Engineer: The target is an SCP2 domain-containing protein from Betaproteobacteria: MNAFPELPWFRAYAAALEKDADFRANCRWFRGRVAFRVDGQACTVAFDDGMVTGVEEGMQGAEYVLSAPRSCWDRLLHADITLLRLYRAGELDIRGRNTEIMKNWKALFWIAEGMKLVAGSGRKD

The starting binder is a nanobody, numbered sequentially: QVQLVESGGGLVQAEGSLRLSCLVSGDDFSMSLKGWYRQAPGKQREFVARILSSRLIEYADSVRGRFTISKDNSKKTLYLQMGSLQPEDTAVYYCRLVLSDDYWGQGTQVTVSS

Structure prediction before any mutation:
Amino acid sequence: MNAFPELPWFRAYAAALEKDADFRANCRWFRGRVAFRVDGQACTVAFDDGMVTGVEEGMQGAEYVLSAPRSCWDRLLHADITLLRLYRAGELDIRGRNTEIMKNWKALFWIAEGMKLVAGSGRKD
Amino acid sequence: QVQLVESGGGLVQAEGSLRLSCLVSGDDFSMSLKGWYRQAPGKQREFVARILSSRLIEYADSVRGRFTISKDNSKKTLYLQMGSLQPEDTAVYYCRLVLSDDYWGQGTQVTVSS
Repeated sequence: MNAFPELPWFRAYAAALEKDADFRANCRWFRGRVAFRVDGQACTVAFDDGMVTGVEEGMQGAEYVLSAPRSCWDRLLHADITLLRLYRAGELDIRGRNTEIMKNWKALFWIAEGMKLVAGSGRKD
Repeated sequence: QVQLVESGGGLVQAEGSLRLSCLVSGDDFSMSLKGWYRQAPGKQREFVARILSSRLIEYADSVRGRFTISKDNSKKTLYLQMGSLQPEDTAVYYCRLVLSDDYWGQGTQVTVSS
């Protein structure tokens, strides 16, 4: 229905995040703008006190930028792999102020892993 | 240094039930993909179930409706409730925790007699 990484997909993502108890428990104090860059395309999701306050096309003053090729995002969405694994392997890049990234790592983890909520269950074989 | 210890396996008659537990020590339990896999003799290890959050749970088709995966973050424990067991469910069951790397338990034997 909604195609990743288009704006409607990220609106569905925001709605799914707000309903997830683990996201709410781990991100309830998080404030910031997070951009998701997929090749040459981006959407930015804004958070305040763990609630999504905006979803916009482009970089939109993002304080945190998660960048990767489409194939890397597909692995995060659909495979048994985590943000940390992709980041340590150099396949996904995280830009922002280093102290803020370290401080908010748990929130960034759940923000990235929450994308799986829209992707649904695992793929068919 | 993450360690996974499975328990709860055993011998059970067909249509019976078992509950497997996997106690995790070491790294942050809550920030991982957690799952159960199984391996029958002479077969490859296969996916059974995985959980990231209460709203992100997946099952293999062969166990959907019969098995329930759950977690308790405070106890750092992953569970698999297995119902309506059939002889085809006989296998060594492994818990898996995916973090920056993969961590596997040593496995617990489940044997379902007809």

Analyst: All structures and binding changes discussed here are computed predictions, not experimental observations.

Engineer: In the binder's CDR2, L52 rests on target W110 and E113, S53 hydrogen-bonds to target D20, and R55 lies against target K19 and D20. Assume L52D+S53L+R55P were introduced. Is binding predicted to drop?

Analyst: Yes, sharply, and no reliable pose emerges. An acid beside target E113, a lost hydroxyl and a rigid proline could each contribute. The starting design remains our reference, the best so far.

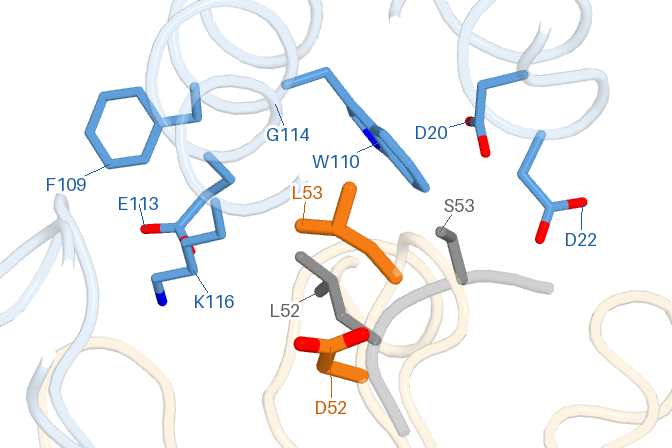
L52D and S53L near target D20, D22, W110 and E113, with old side chains gray, new ones orange and target residues blue. Here and below, any dashes link polar atoms that lie close in one sampled model; the discussion ignores those that don't recur across predictions.

Engineer: Binder S54 makes a backbone hydrogen bond to target D22. Could S54G boost binding?

Analyst: No, predicted binding stays level. Glycine keeps that bond, which needs no side chain. The reference stands.

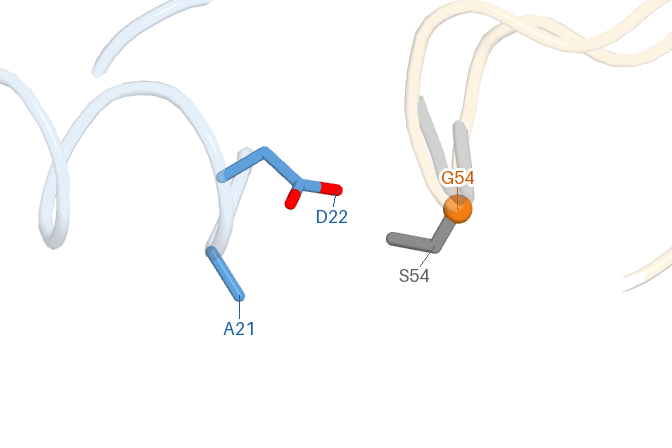
S54G beside target A21 and D22.

Engineer: S30, in CDR1, only grazes target W110. Is S30Y predicted to improve on the reference?

Analyst: No, they are roughly equal, so serine stays. Tyrosine also just brushes W110, apparently finding little to cover.

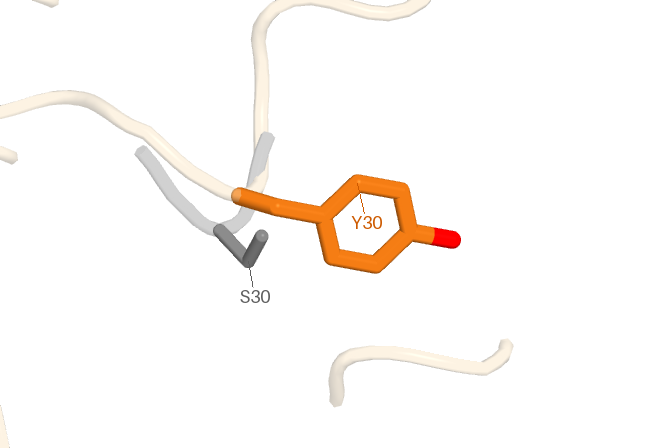
S30Y, with no target residue near enough to draw.

Engineer: Would L52I, at the leucine touching target W110 and E113, help or hurt?

Analyst: It is predicted to help, and becomes the reference. Isoleucine contacts target K116 and R123 instead. Binder Y37 and R50 gain polar bonds to target D125, and binder M31 reaches target W105. The different branching may favor an arrangement that engages the target's tail.

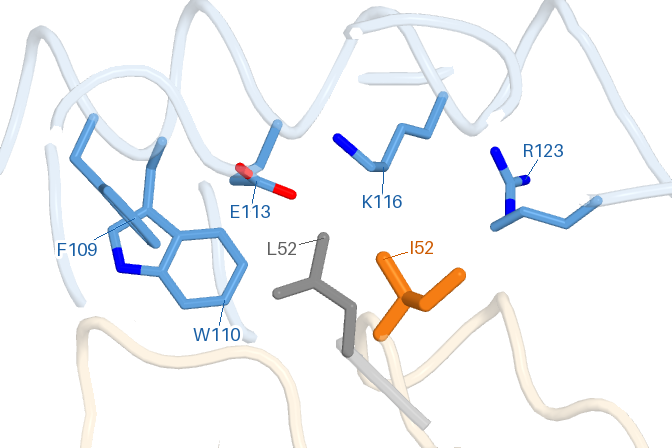
L52I among target W110, E113, K116 and R123.

Engineer: Binder I52 now touches target K116 and R123, R55 meets target K19 and D20, and D102 in CDR3 has no steady partner. Would I52L+R55N+D102E outcompete the reference?

Analyst: No, it is predicted to lose badly, with no credible pose, so we discard it. Leucine was tolerated at the start, which casts suspicion on the other mutations or the combination.

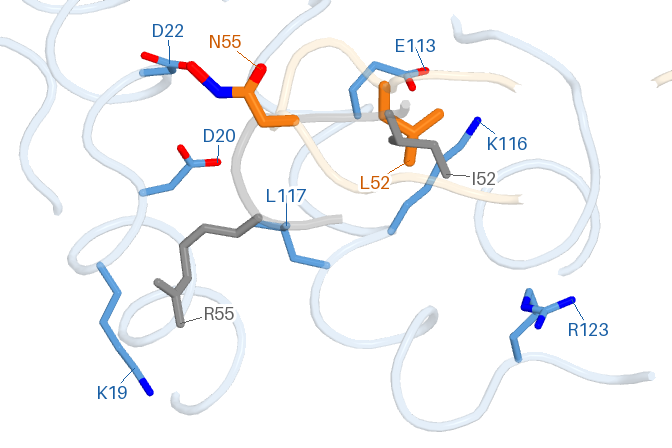
I52L and R55N near target K19, D20, K116 and R123.

Engineer: Binder E58 forms a salt bridge with target R123. If E58R is introduced, is binding predicted to drop?

Analyst: No, it stays level, and the reference holds. Arginine pairs with target D80, while the binder's bonds to target D125 disappear. The gains and losses seem to cancel.

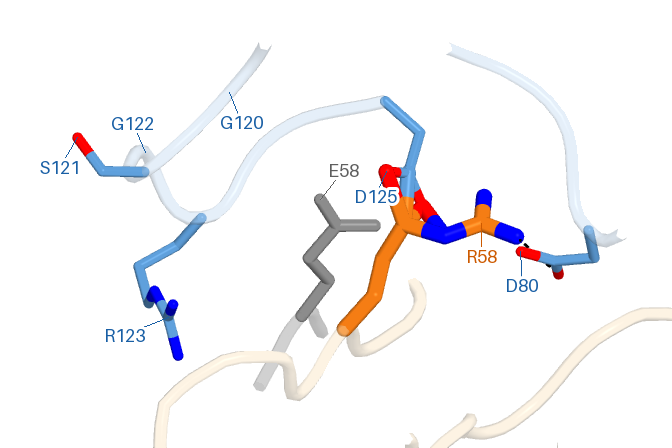
E58R with target D80, R123 and D125.

Engineer: R50, in CDR2, lies against target D80 and forms salt bridges with it and D125. Could R50H strengthen binding?

Analyst: No, it likely weakens it greatly, and no dependable pose is found. Histidine is shorter and mostly uncharged, so it probably cannot satisfy those acids. Arginine stays.

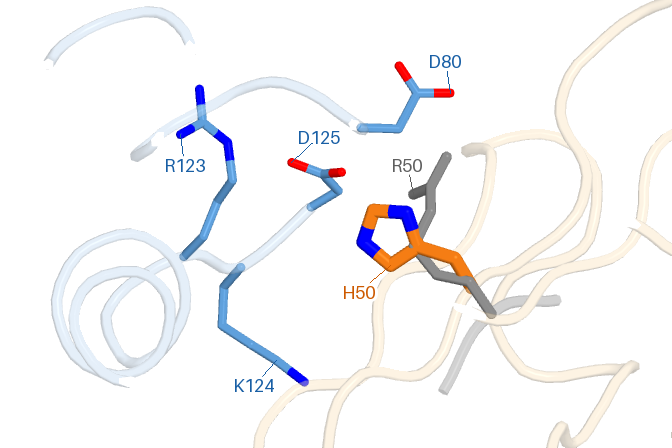
R50H near target D80 and D125.

Engineer: Binder S30 skims target N26, K106, F109 and W110. Is S30A a predicted improvement?

Analyst: No, it is about equal and is not kept. Alanine still skims F109 and W110. With tyrosine also neutral, this position appears peripheral.

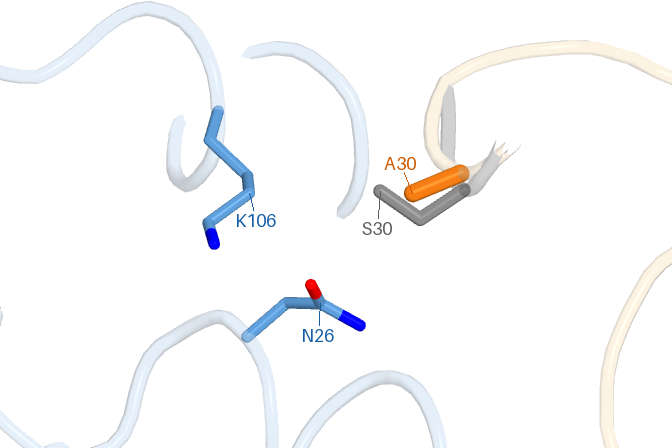
S30A near target N26 and K106.

Engineer: R96, in CDR3, also has a salt bridge to target D80. Would R96K help or hurt?

Analyst: Neither, by prediction. Lysine preserves the bridge, suggesting either positive side chain serves. The reference is unchanged.

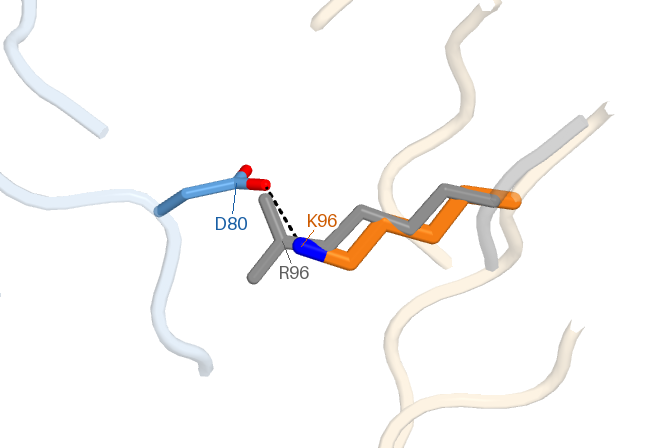
R96K beside target D80.

Engineer: Binder L56 touches target K116 and L117, L99 makes a backbone hydrogen bond to target T82, and D101 grazes target R85 and R88. Would L56I+L99V+D101Q beat the reference?

Analyst: No, it is predicted to lose, and we drop it. V99 keeps the backbone bond, but I56 loses K116, Q101 grazes only R85, and the bonds to target D125 go. Poorer packing or less negative charge near the arginines could be responsible.

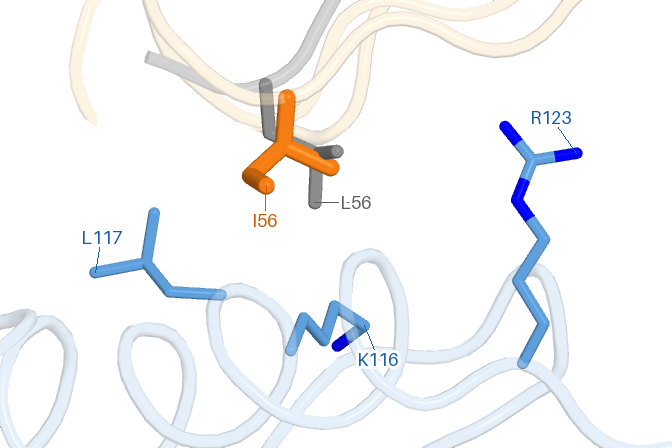
L56I with target K116, L117 and R123.

Engineer: Binder I52 meets target K116 and R123, V98 brushes target D80 and T82, and S100 touches target L84 and hydrogen-bonds to R85 and R88. With I52F+V98L+S100T, is binding predicted to fall?

Analyst: Yes, so the reference stays. F52 reaches target F109, W110 and E113, and L98 meets target I81 and T82. However, T100 loses L84 and the hydrogen bond to R88, and binder M31, L33 and Y37 also shed contacts. The added bulk may disturb the fit, though no single mutation can be blamed.

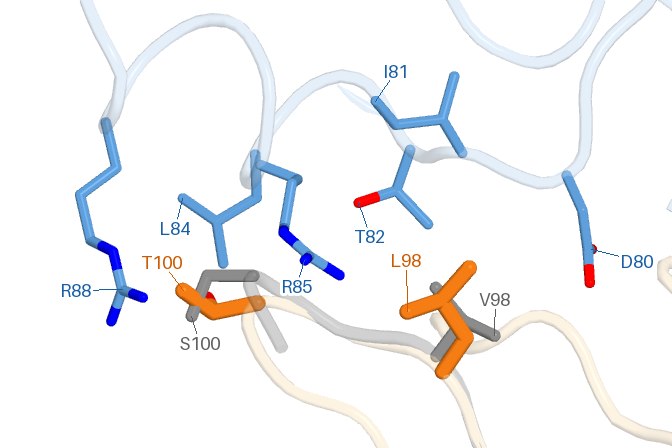
V98L and S100T near target I81, T82, L84, R85 and R88.

Engineer: In CDR1, M31 lies on target W105, K106 and F109, and L33 on target D80, I81 and T82. Binder S53 hydrogen-bonds to target D20. Could M31Y+L33N+S53R boost binding?

Analyst: No, predicted binding falls steeply, with no trustworthy pose. Crowding at 31 or 53, or lost hydrophobic contact at 33, might explain it. None is carried forward.

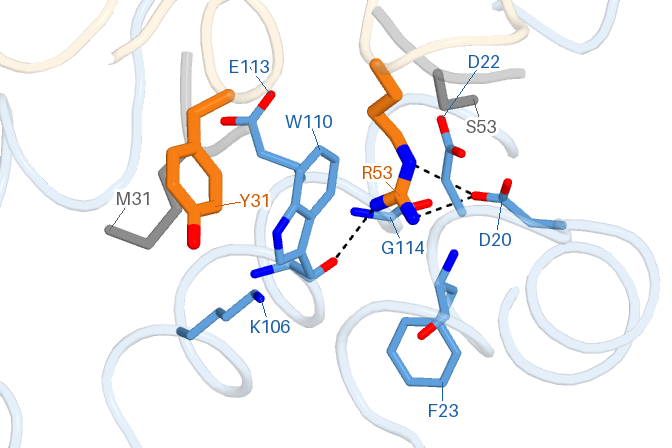
M31Y and S53R near target D20, D22, K106 and W110.

Engineer: Binder S54 hydrogen-bonds to target A21 and D22, S100 engages target L84, R85 and R88, and D102 lacks a steady contact. Is S54G+S100N+D102E predicted to improve on the reference?

Analyst: Yes, and it becomes the new reference. The pose shifts: E102 forms a salt bridge with target R85, while N100 and G54 make backbone hydrogen bonds to target R88 and D22, respectively. Binder M31 trades target W105 and F109 for N26 and W110. Glutamate's extra reach may matter, but D102E also appeared in a losing combination and cannot take sole credit.

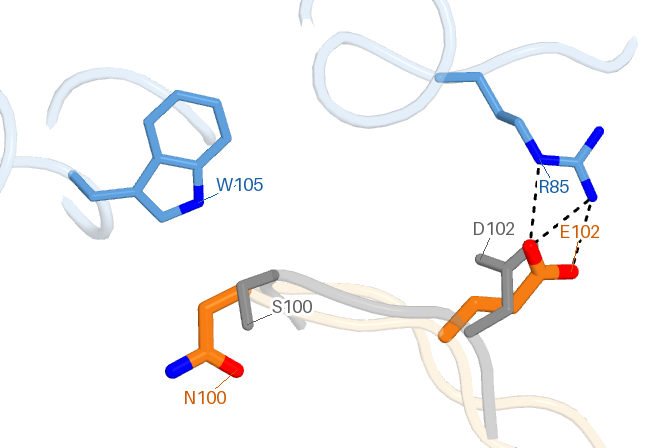
S100N and D102E near target R85 and W105, with the old binder laid onto the new pose.

Engineer: Binder R50 still pairs with target D80, but sits near the like charge of target K116. Would R50I help or hurt?

Analyst: It is predicted to hurt severely, leaving no convincing pose. As with histidine, losing the bridge to D80 is the likely cause, outweighing any relief from repulsion. We keep arginine.

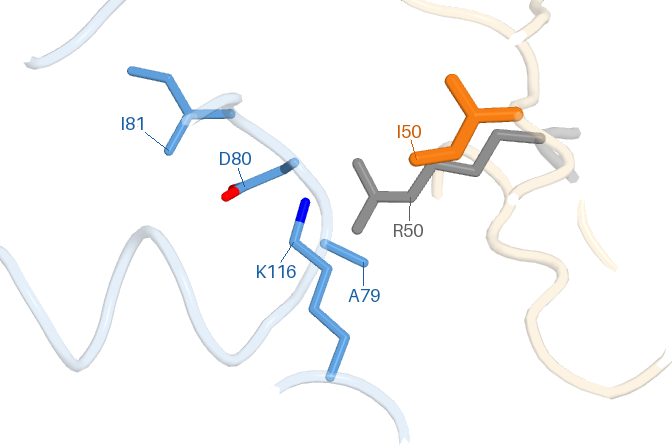
R50I near target D80 and K116.

Engineer: Binder E102 has that salt bridge to target R85. Would E102Q outcompete the reference?

Analyst: No, it is predicted to lose by a wide margin, so glutamate stays. Glutamine finds no steady partner, the pose shifts, and binder D28 loses its salt bridge to target K106. The side chains are similar in size, so the charge probably anchors this pose.

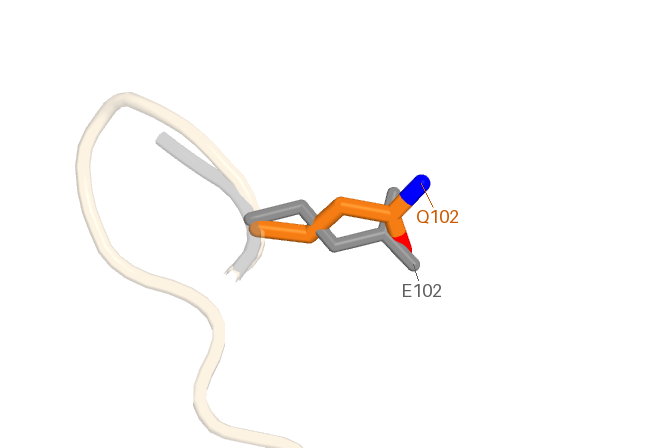
E102Q with the old binder laid onto the new pose and no target residue near enough to draw.

Engineer: In the current reference, binder I52 rests on target W110 and E113. Assume I52L were introduced. Is binding predicted to drop?

Analyst: No, it is predicted to rise substantially, making this the reference. Leucine touches the same residues, while binder M31 loses side-chain contact with target W110 and binder K71 loses its bridge to target D22. These contacts do not explain the gain. Since isoleucine won earlier, the preferred shape seems to depend on the pose.

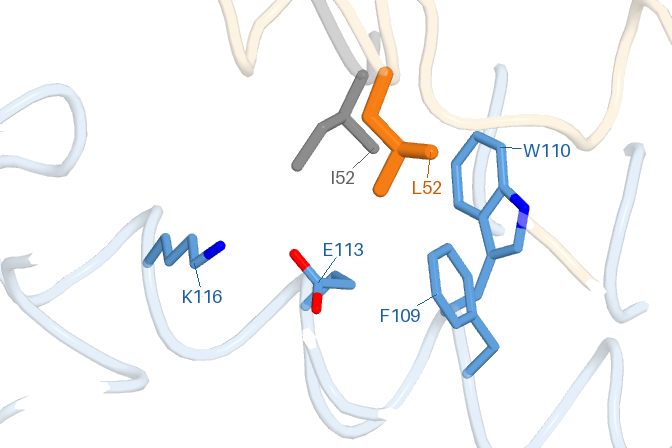
I52L among target F109, W110, E113 and K116.

Engineer: L56, in CDR2, lies against target K116 and L117. Could L56P boost binding?

Analyst: No, it likely reduces it drastically, and no reliable pose remains. Proline offers less surface to that helix and may distort the binder's backbone. Leucine stays.

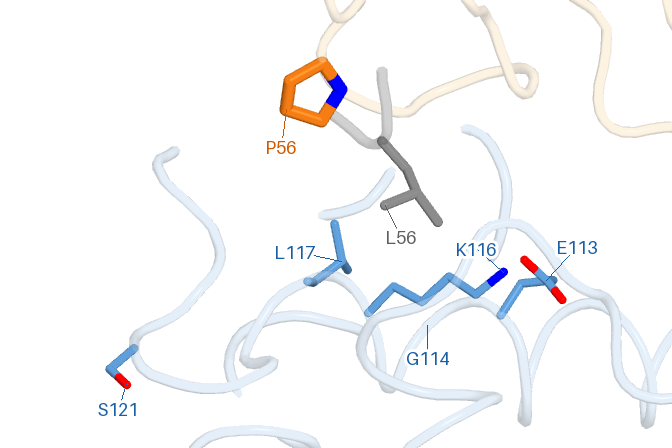
L56P near target K116 and L117.

Engineer: Which design is best overall?

Analyst: The one carrying S54G+S100N+D102E, with leucine restored at 52. It is predicted to bind far better than the start, through a confidently modelled interface: QVQLVESGGGLVQAEGSLRLSCLVSGDDFSMSLKGWYRQAPGKQREFVARILSGRLIEYADSVRGRFTISKDNSKKTLYLQMGSLQPEDTAVYYCRLVLNDEYWGQGTQVTVSS

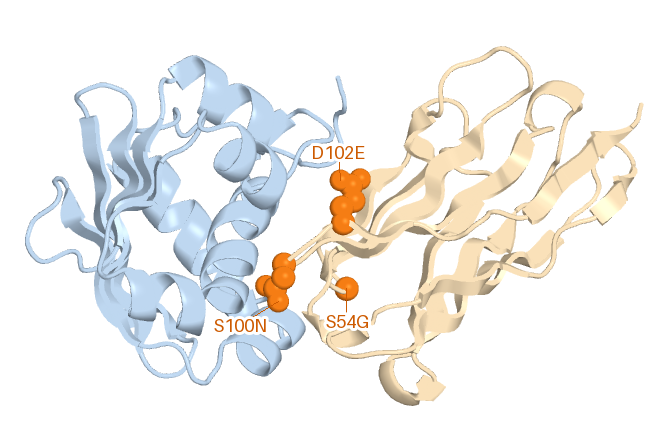
The final complex, with the target pale blue, the binder pale orange and side chains differing from the start as orange spheres.

Engineer: What does this target want from a binder?

Analyst: The predictions favor complementary charges around a hydrophobic patch. Target D80 wants arginine at binder 50 and a positive residue at 96, with framework Y37 adding a hydrogen bond. Target R85 favors glutamate at binder 102. Binder D101 and D28 pair with target R88 and K106, though neither is tested alone.

Aliphatic side chains at binder 31, 33, 52, 56, 98 and 99 cover the target surface around F109, W110 and L117, with leucine preferred at 52 in the final pose. Binder S53, G54 and R55 meet target K19, D20 and D22. Every variant altering 53 or 55 fares badly, though always alongside other mutations.

The predictions argue against removing the charge at binder 50 or 102, or placing proline at 56, and show little to gain at 30 or 58. They also favor revisiting earlier choices whenever the pose shifts, as position 52 shows.